Q: The target is a TerB family tellurite resistance protein from Flavobacterium.

Target sequence: MKYNFETLEEVLTAVMNSNFNRNFTSIIAMAYIFEEDDSILFNEENFKGLGFLFDFFNLEQFDLSDQEFKEIITNLLSLKGKINIVEIKKILYHKQLKLYEEKFNGNLISNETYKILLGKILE

Starting binder: PTLLERYQTIGETLINEEGYSPLEALIVLFNRWNKDKRAERLGLYVTKEEIDAVHEFLKKIYKAVMAAQ

Structure prediction before any mutation:
């Protein structure tokens, strides 16, 4: 099966139209990674932006409830096709970022440790 | 056993013993491969050659599964 996606918004819209089907998102990610035909893939800069989305589809999405997954896709759609890697990562990993912020505000981790943990996600 | 042999064994177990379809098994293996790929990038217990061998194995399965759809 081939997918003729040209933009981030098209991928996210297809996920929404699949009724947020997570197996479908994994299939899209595999198509992105395993197809040698670039007709469904973005240019090199778009690959960097979508690479993090597809890593999320293959690994992180399964730790989420159905509602959390839907909210993440909806929030990504609100970017209206704008590719900003940091903003995409903030949406994809907001639960982990929120956890680190809570630990920092509660004095469970130092400012230095907090910055290291943020860097592991956002850089 | 090699990393590839472990993936082959896991896939066979998922299908033959746990009732997974080929597509469902592929998704599980692909998720595992992404974790092992992350470990390789960090210089941990797995080599790039091992990751590449699994990559080619999964790619072949993916193409076969998609062709059967």
């Amino acid at each position: 099966m081939k997918y003729n996606f040209e933009t981030l918004e098209e991928v996210l819209t297809a996920v929404m139209n699949s009724n947020f089907n997570r197996n479908f998102t994994s299939i899209i990610a595999m198509a992105y990674i395993f197809e040698e035909d670039d007709s469904i893939l973005f240019n090199e800069e778009n690959f960097k932006g979508l690479g993090f989305l597809f890593d999320f589809f293959n690994l992180e999405q399964f730790d989420l409830s159905d509602q959390e997954f839907k909210e993440i896709i909806t929030n990504l759609l609100s970017l209206k096709g704008k590719i900003n890697i940091v903003e995409i990562k903030k949406i994809l990993y907001h639960k982990q970022l929120k956890l680190y912020e809570e630990k920092f505000n509660g004095n469970l981790i130092s400012n230095e440790t907090y910055k290291i943990l943020l860097g592991k996600i956002l850089e | 056993p090699t990393l590839l042999e472990r993936y082959q064994t896991i896939g066979e177990t998922l299908i033959n013993e746990e009732g997974y379809s080929p597509l469902e098994a592929l998704i599980v293996l692909f998720n595992r491969w992404n974790k092992d790929k992350r470990a390789e990038r960090l210089g941990l217990y797995v080599t790039k050659e091992e990751i590449d061998a699994v990559h080619e194995f999964l790619k072949k399965i993916y193409k076969a599964v998609m062709a059967a759809q």

A: All structures and binding effects here are model predictions, not experimental findings.

Q: What does Y62K do to the starting binder?

A: Computed binding drops sharply. Binder Tyr62, on helix 3, rests against target Met30, Ala31 and Phe34, whereas the lysine design has no reliable pose. A charged, flexible chain is probably a poor substitute for a ring on this nonpolar patch.

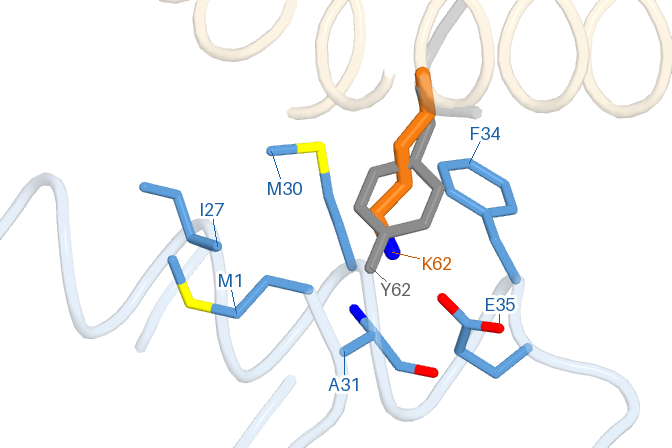
Y62K overlaid on the template's pose near target Met30, Ala31 and Phe34, with the old side chain gray, the new one orange and target residues blue. These views use one predicted model apiece and draw its polar contacts as dashes; the text goes by what most predictions agree on, which may be fewer bonds.

Q: And M66K, one turn further along?

A: It underperforms the template in silico. Binder Met66 lies against target Ile27, and with lysine the complex cannot be placed with confidence. A charge may sit badly beside that hydrophobic residue.

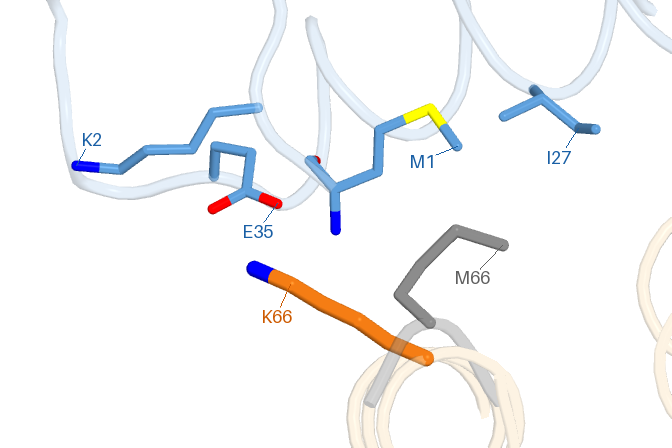
M66K overlaid on the template's pose, with target Met1, Lys2, Ile27 and Glu35.

Q: What about M66I?

A: This is also predicted to bind more weakly, again with an uncertain pose. Hydrophobicity alone seems insufficient, so methionine's long, unbranched shape may matter beside target Ile27.

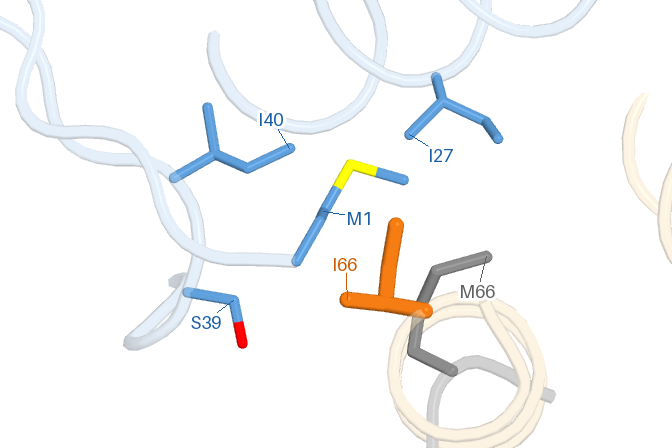
M66I with target Met1, Ile27, Ser39 and Ile40.

Q: How does F30V fare?

A: It is predicted to impair binding severely. Binder Phe30, on helix 2, contacts target Met30, Ile33, Phe34 and Asn58. The valine design finds no dependable pose, perhaps because the side chain is too short to fill that space.

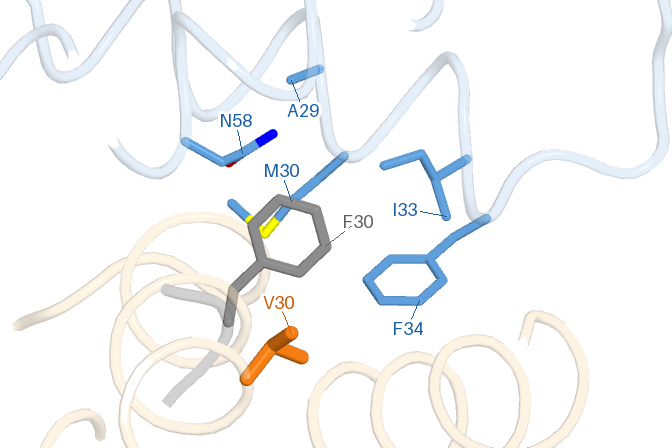
F30V overlaid on the template's pose, with target Met30, Ile33, Phe34 and Asn58.

Q: What happens with K59V?

A: Computed binding is essentially unchanged, and the template stays. On helix 3, valine keeps Lys59's contact with target Phe34 but gives up its salt bridge to target Glu36. Binder Trp33 and Asn34 pick up target Phe34 and Asn58, while binder Lys35 and Met66 lose target Leu59 and Ile27. These shifts may cancel out.

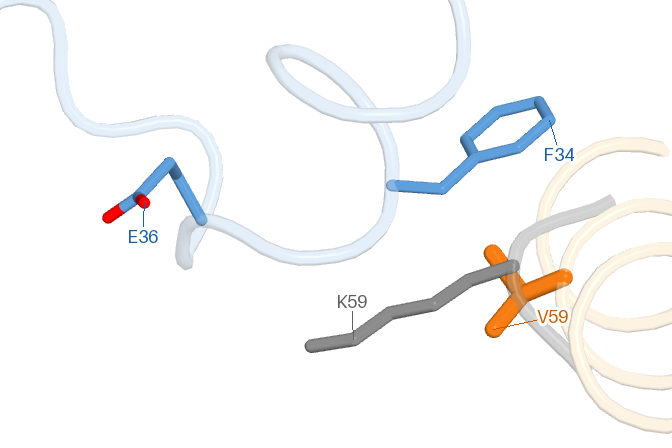
K59V with target Phe34 and Glu36.

Q: And its neighbor, with L58Y?

A: Computed binding goes down. Binder Leu58 only grazes target Phe34, and tyrosine leaves the pose unresolved. There may be too little room for a ring.

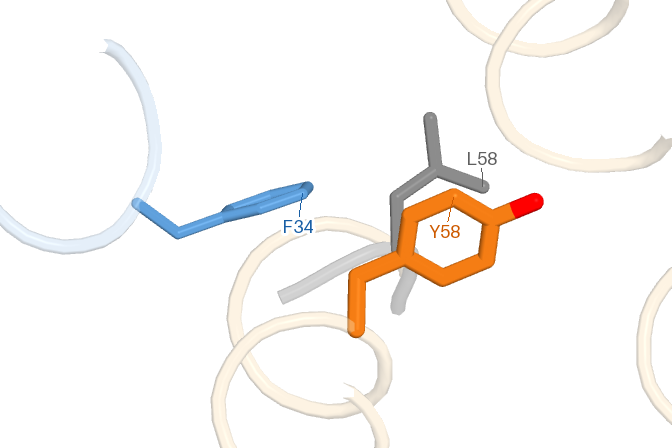
L58Y beside target Phe34.

Q: What does N31R do on helix 2?

A: It outperforms the template in silico and replaces it. Binder Asn31 hydrogen-bonds to the backbone of target Asn58 and touches target Phe62; arginine retains only the Phe62 contact. Binder Asn34 now meets target Asn58, while binder Ile27 and Met66 slip away from target Ser26 and Ile27. The contacts don't clearly explain the gain, though a positive charge may suit this acidic stretch of the target.

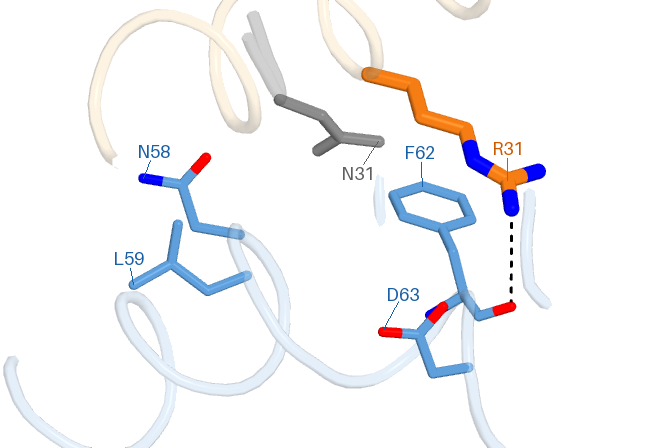
N31R with target Asn58, Leu59, Phe62 and Asp63.

Q: With Arg31 in place, how does I27K do?

A: The design is predicted to bind far more weakly. Binder Ile27, on helix 2, leans on target Asn23, and lysine yields no trustworthy pose. Partly burying a charge there may be costly.

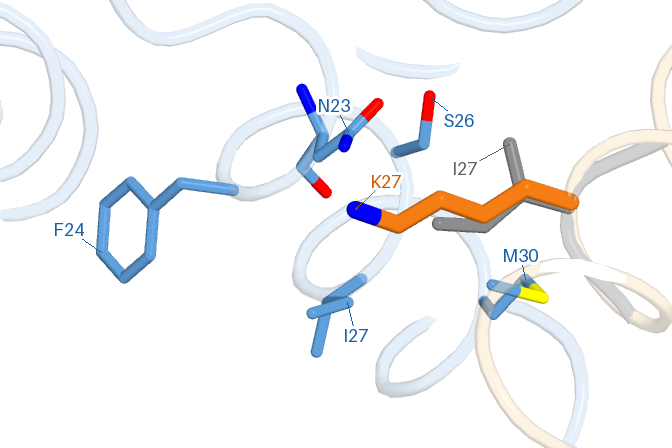
I27K overlaid on the template's pose, with target Asn23, Ser26, Ile27 and Met30.

Q: What about M66K on this template?

A: It is predicted to impair binding. Binder Met66 now only brushes target Met1 and Ile27, while lysine forms a salt bridge with target Asp37. An exposed ion pair competes with water, so it may not repay the loss of methionine.

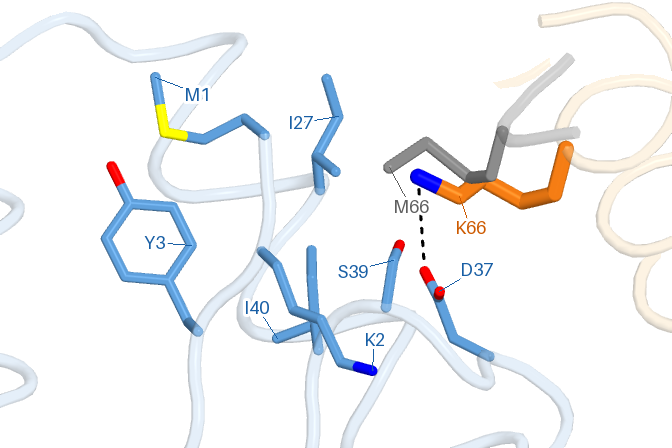
M66K with target Met1, Ile27 and Asp37.

Q: And H55F, on helix 3?

A: Computed binding goes up, making this the template. Binder His55 touches target Phe34, and phenylalanine reaches both Phe34 and Ile33. The less polar ring probably suits this hydrophobic pair, enough to outweigh a lost salt bridge between binder Arg38 and target Glu60.

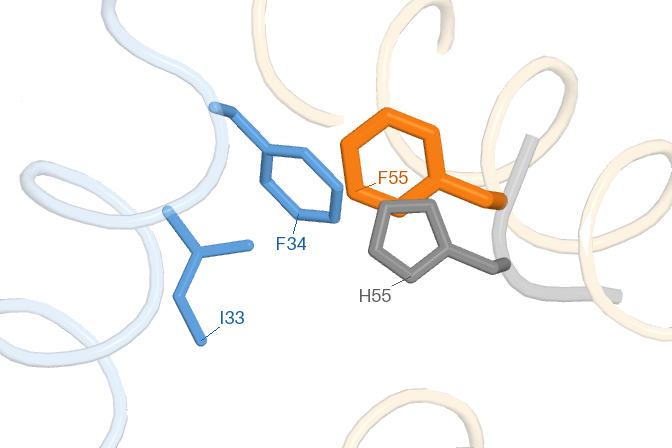
H55F with target Ile33 and Phe34.

Q: How does L58W compare?

A: It underperforms badly in silico. Binder Leu58 now sits against target Phe34, and the tryptophan design has no well-defined pose. As with tyrosine, crowding is a plausible cause.

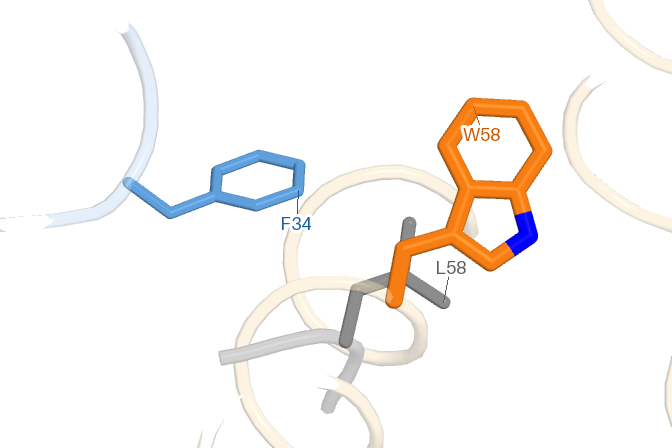
L58W beside target Phe34.

Q: What comes of Y62E?

A: Computed binding falls steeply. Binder Tyr62 covers target Met30, Ala31 and Phe34 and hydrogen-bonds to target Glu35; with glutamate, no pose is convincing. Since both charges fare poorly here, losing the ring's nonpolar surface is the likely common problem.

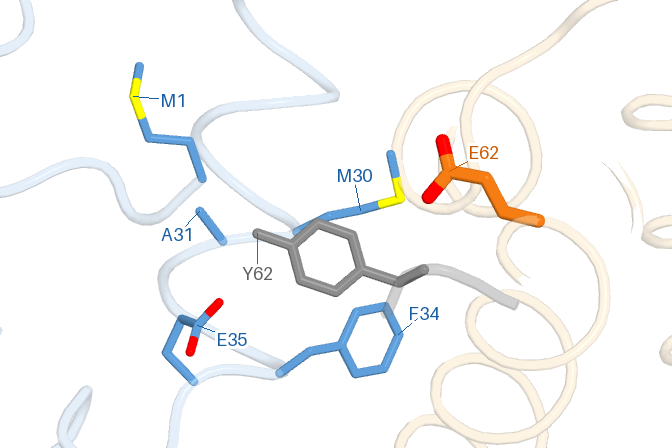
Y62E overlaid on the template's pose, with target Met30, Ala31, Phe34 and Glu35.

Q: And F30M?

A: It is predicted to bind more tightly and becomes the template. Methionine keeps Phe30's contacts with target Met30 and Phe34 but drops Ala29, Ile33 and Asn58. Binder Ile27 regains target Phe62, and binder Lys37 and Arg38 form salt bridges with target Asp55 and Glu60, although binder Tyr62 loses its hydrogen bond to target Glu35. Methionine may supply the reach that valine lacks while flexing enough to let helix 2 settle.

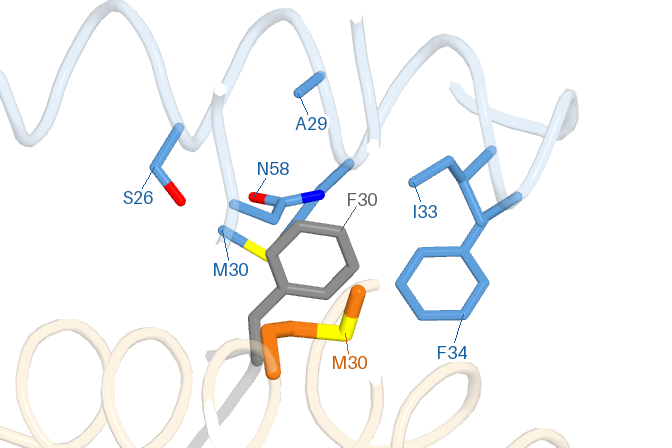
F30M with target Ala29, Met30, Ile33, Phe34 and Asn58.

Q: What does K63R do on helix 3?

A: The mutation is predicted to impair binding greatly. Arginine preserves Lys63's salt bridge to target Glu36 but not its close packing there. Binder Lys37 and Arg38 lose their bridges to target Asp55 and Glu60, and binder Ile27 leaves target Ser26. The bulkier tip may shift the whole binder.

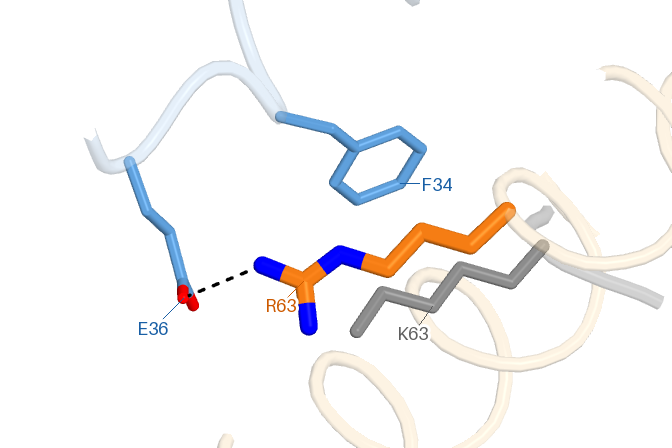
K63R with target Phe34 and Glu36.

Q: What about T9S, on helix 1?

A: It underperforms by a wide margin in silico. Neither threonine nor serine makes lasting contact with the target, so the contacts offer no explanation.

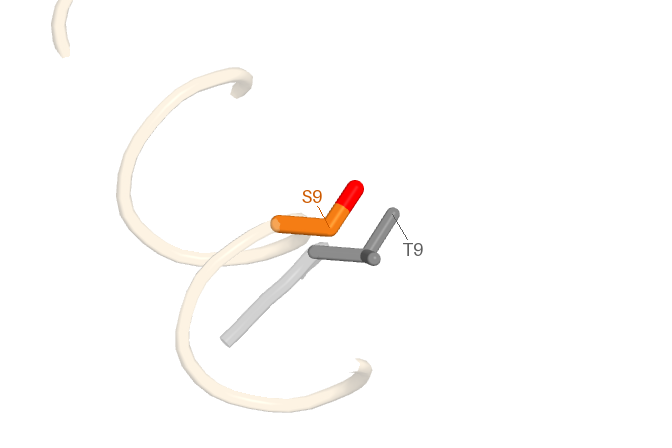
T9S, with no target residue near enough to draw.

Q: And M66K on the current template?

A: It is predicted to bind much more weakly. Lysine trades Met66's packing against target Ile27 for a hydrogen bond to target Ser39, and the salt bridges from binder Lys37 and Arg38 disappear. Once more, a polar contact seems a poor replacement for methionine.

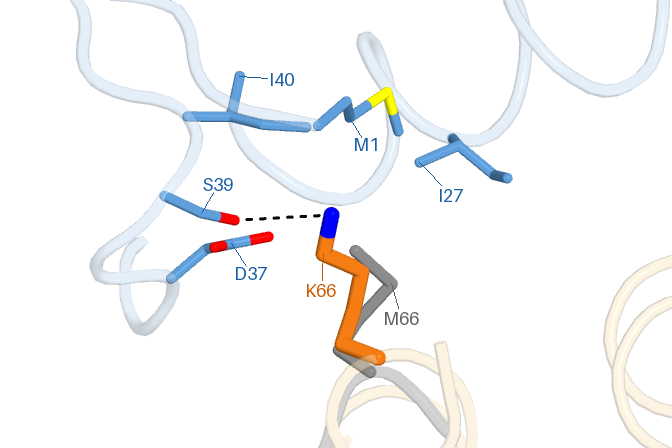
M66K with target Ile27, Asp37 and Ser39.

Q: Which design is best overall?

A: The one carrying F30M/N31R/H55F, which far outperforms the starting binder in silico and has a confidently modelled interface.

Its sequence: PTLLERYQTIGETLINEEGYSPLEALIVLMRRWNKDKRAERLGLYVTKEEIDAVFEFLKKIYKAVMAAQ

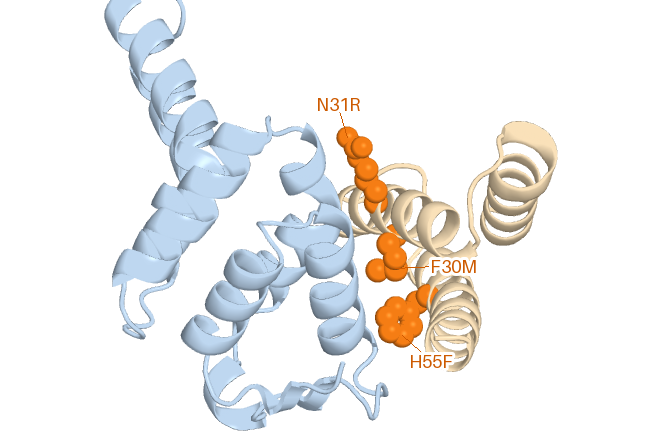
The final complex, with the target pale blue, the binder pale orange and the side chains that differ from the start as orange spheres.

Q: What does this target want from a binder?

A: The predictions favor nonpolar cover for target Ile27, Met30, Ala31, Ile33 and Phe34. On the binder, that means flexible methionines at 30 and 66, aromatic Phe55 and Tyr62, and aliphatic Ile27 and Leu58. Binder Leu23 and Leu26 also contribute contacts but are untested.

Around this core, they favor positive side chains facing the target's acids. In the final model, binder Arg31 pairs with target Asp63, Lys37 with Asp55, Arg38 with Glu60, and Lys59 and Lys63 with Glu36. Position 59 tolerates valine in the starting binder, whereas 63 prefers lysine to arginine.

The predictions argue against charge at binder position 62, lysine at 27 or 66, isoleucine at 66, valine at 30 and large rings at 58. They also favor keeping Thr9, even though it lies away from the interface.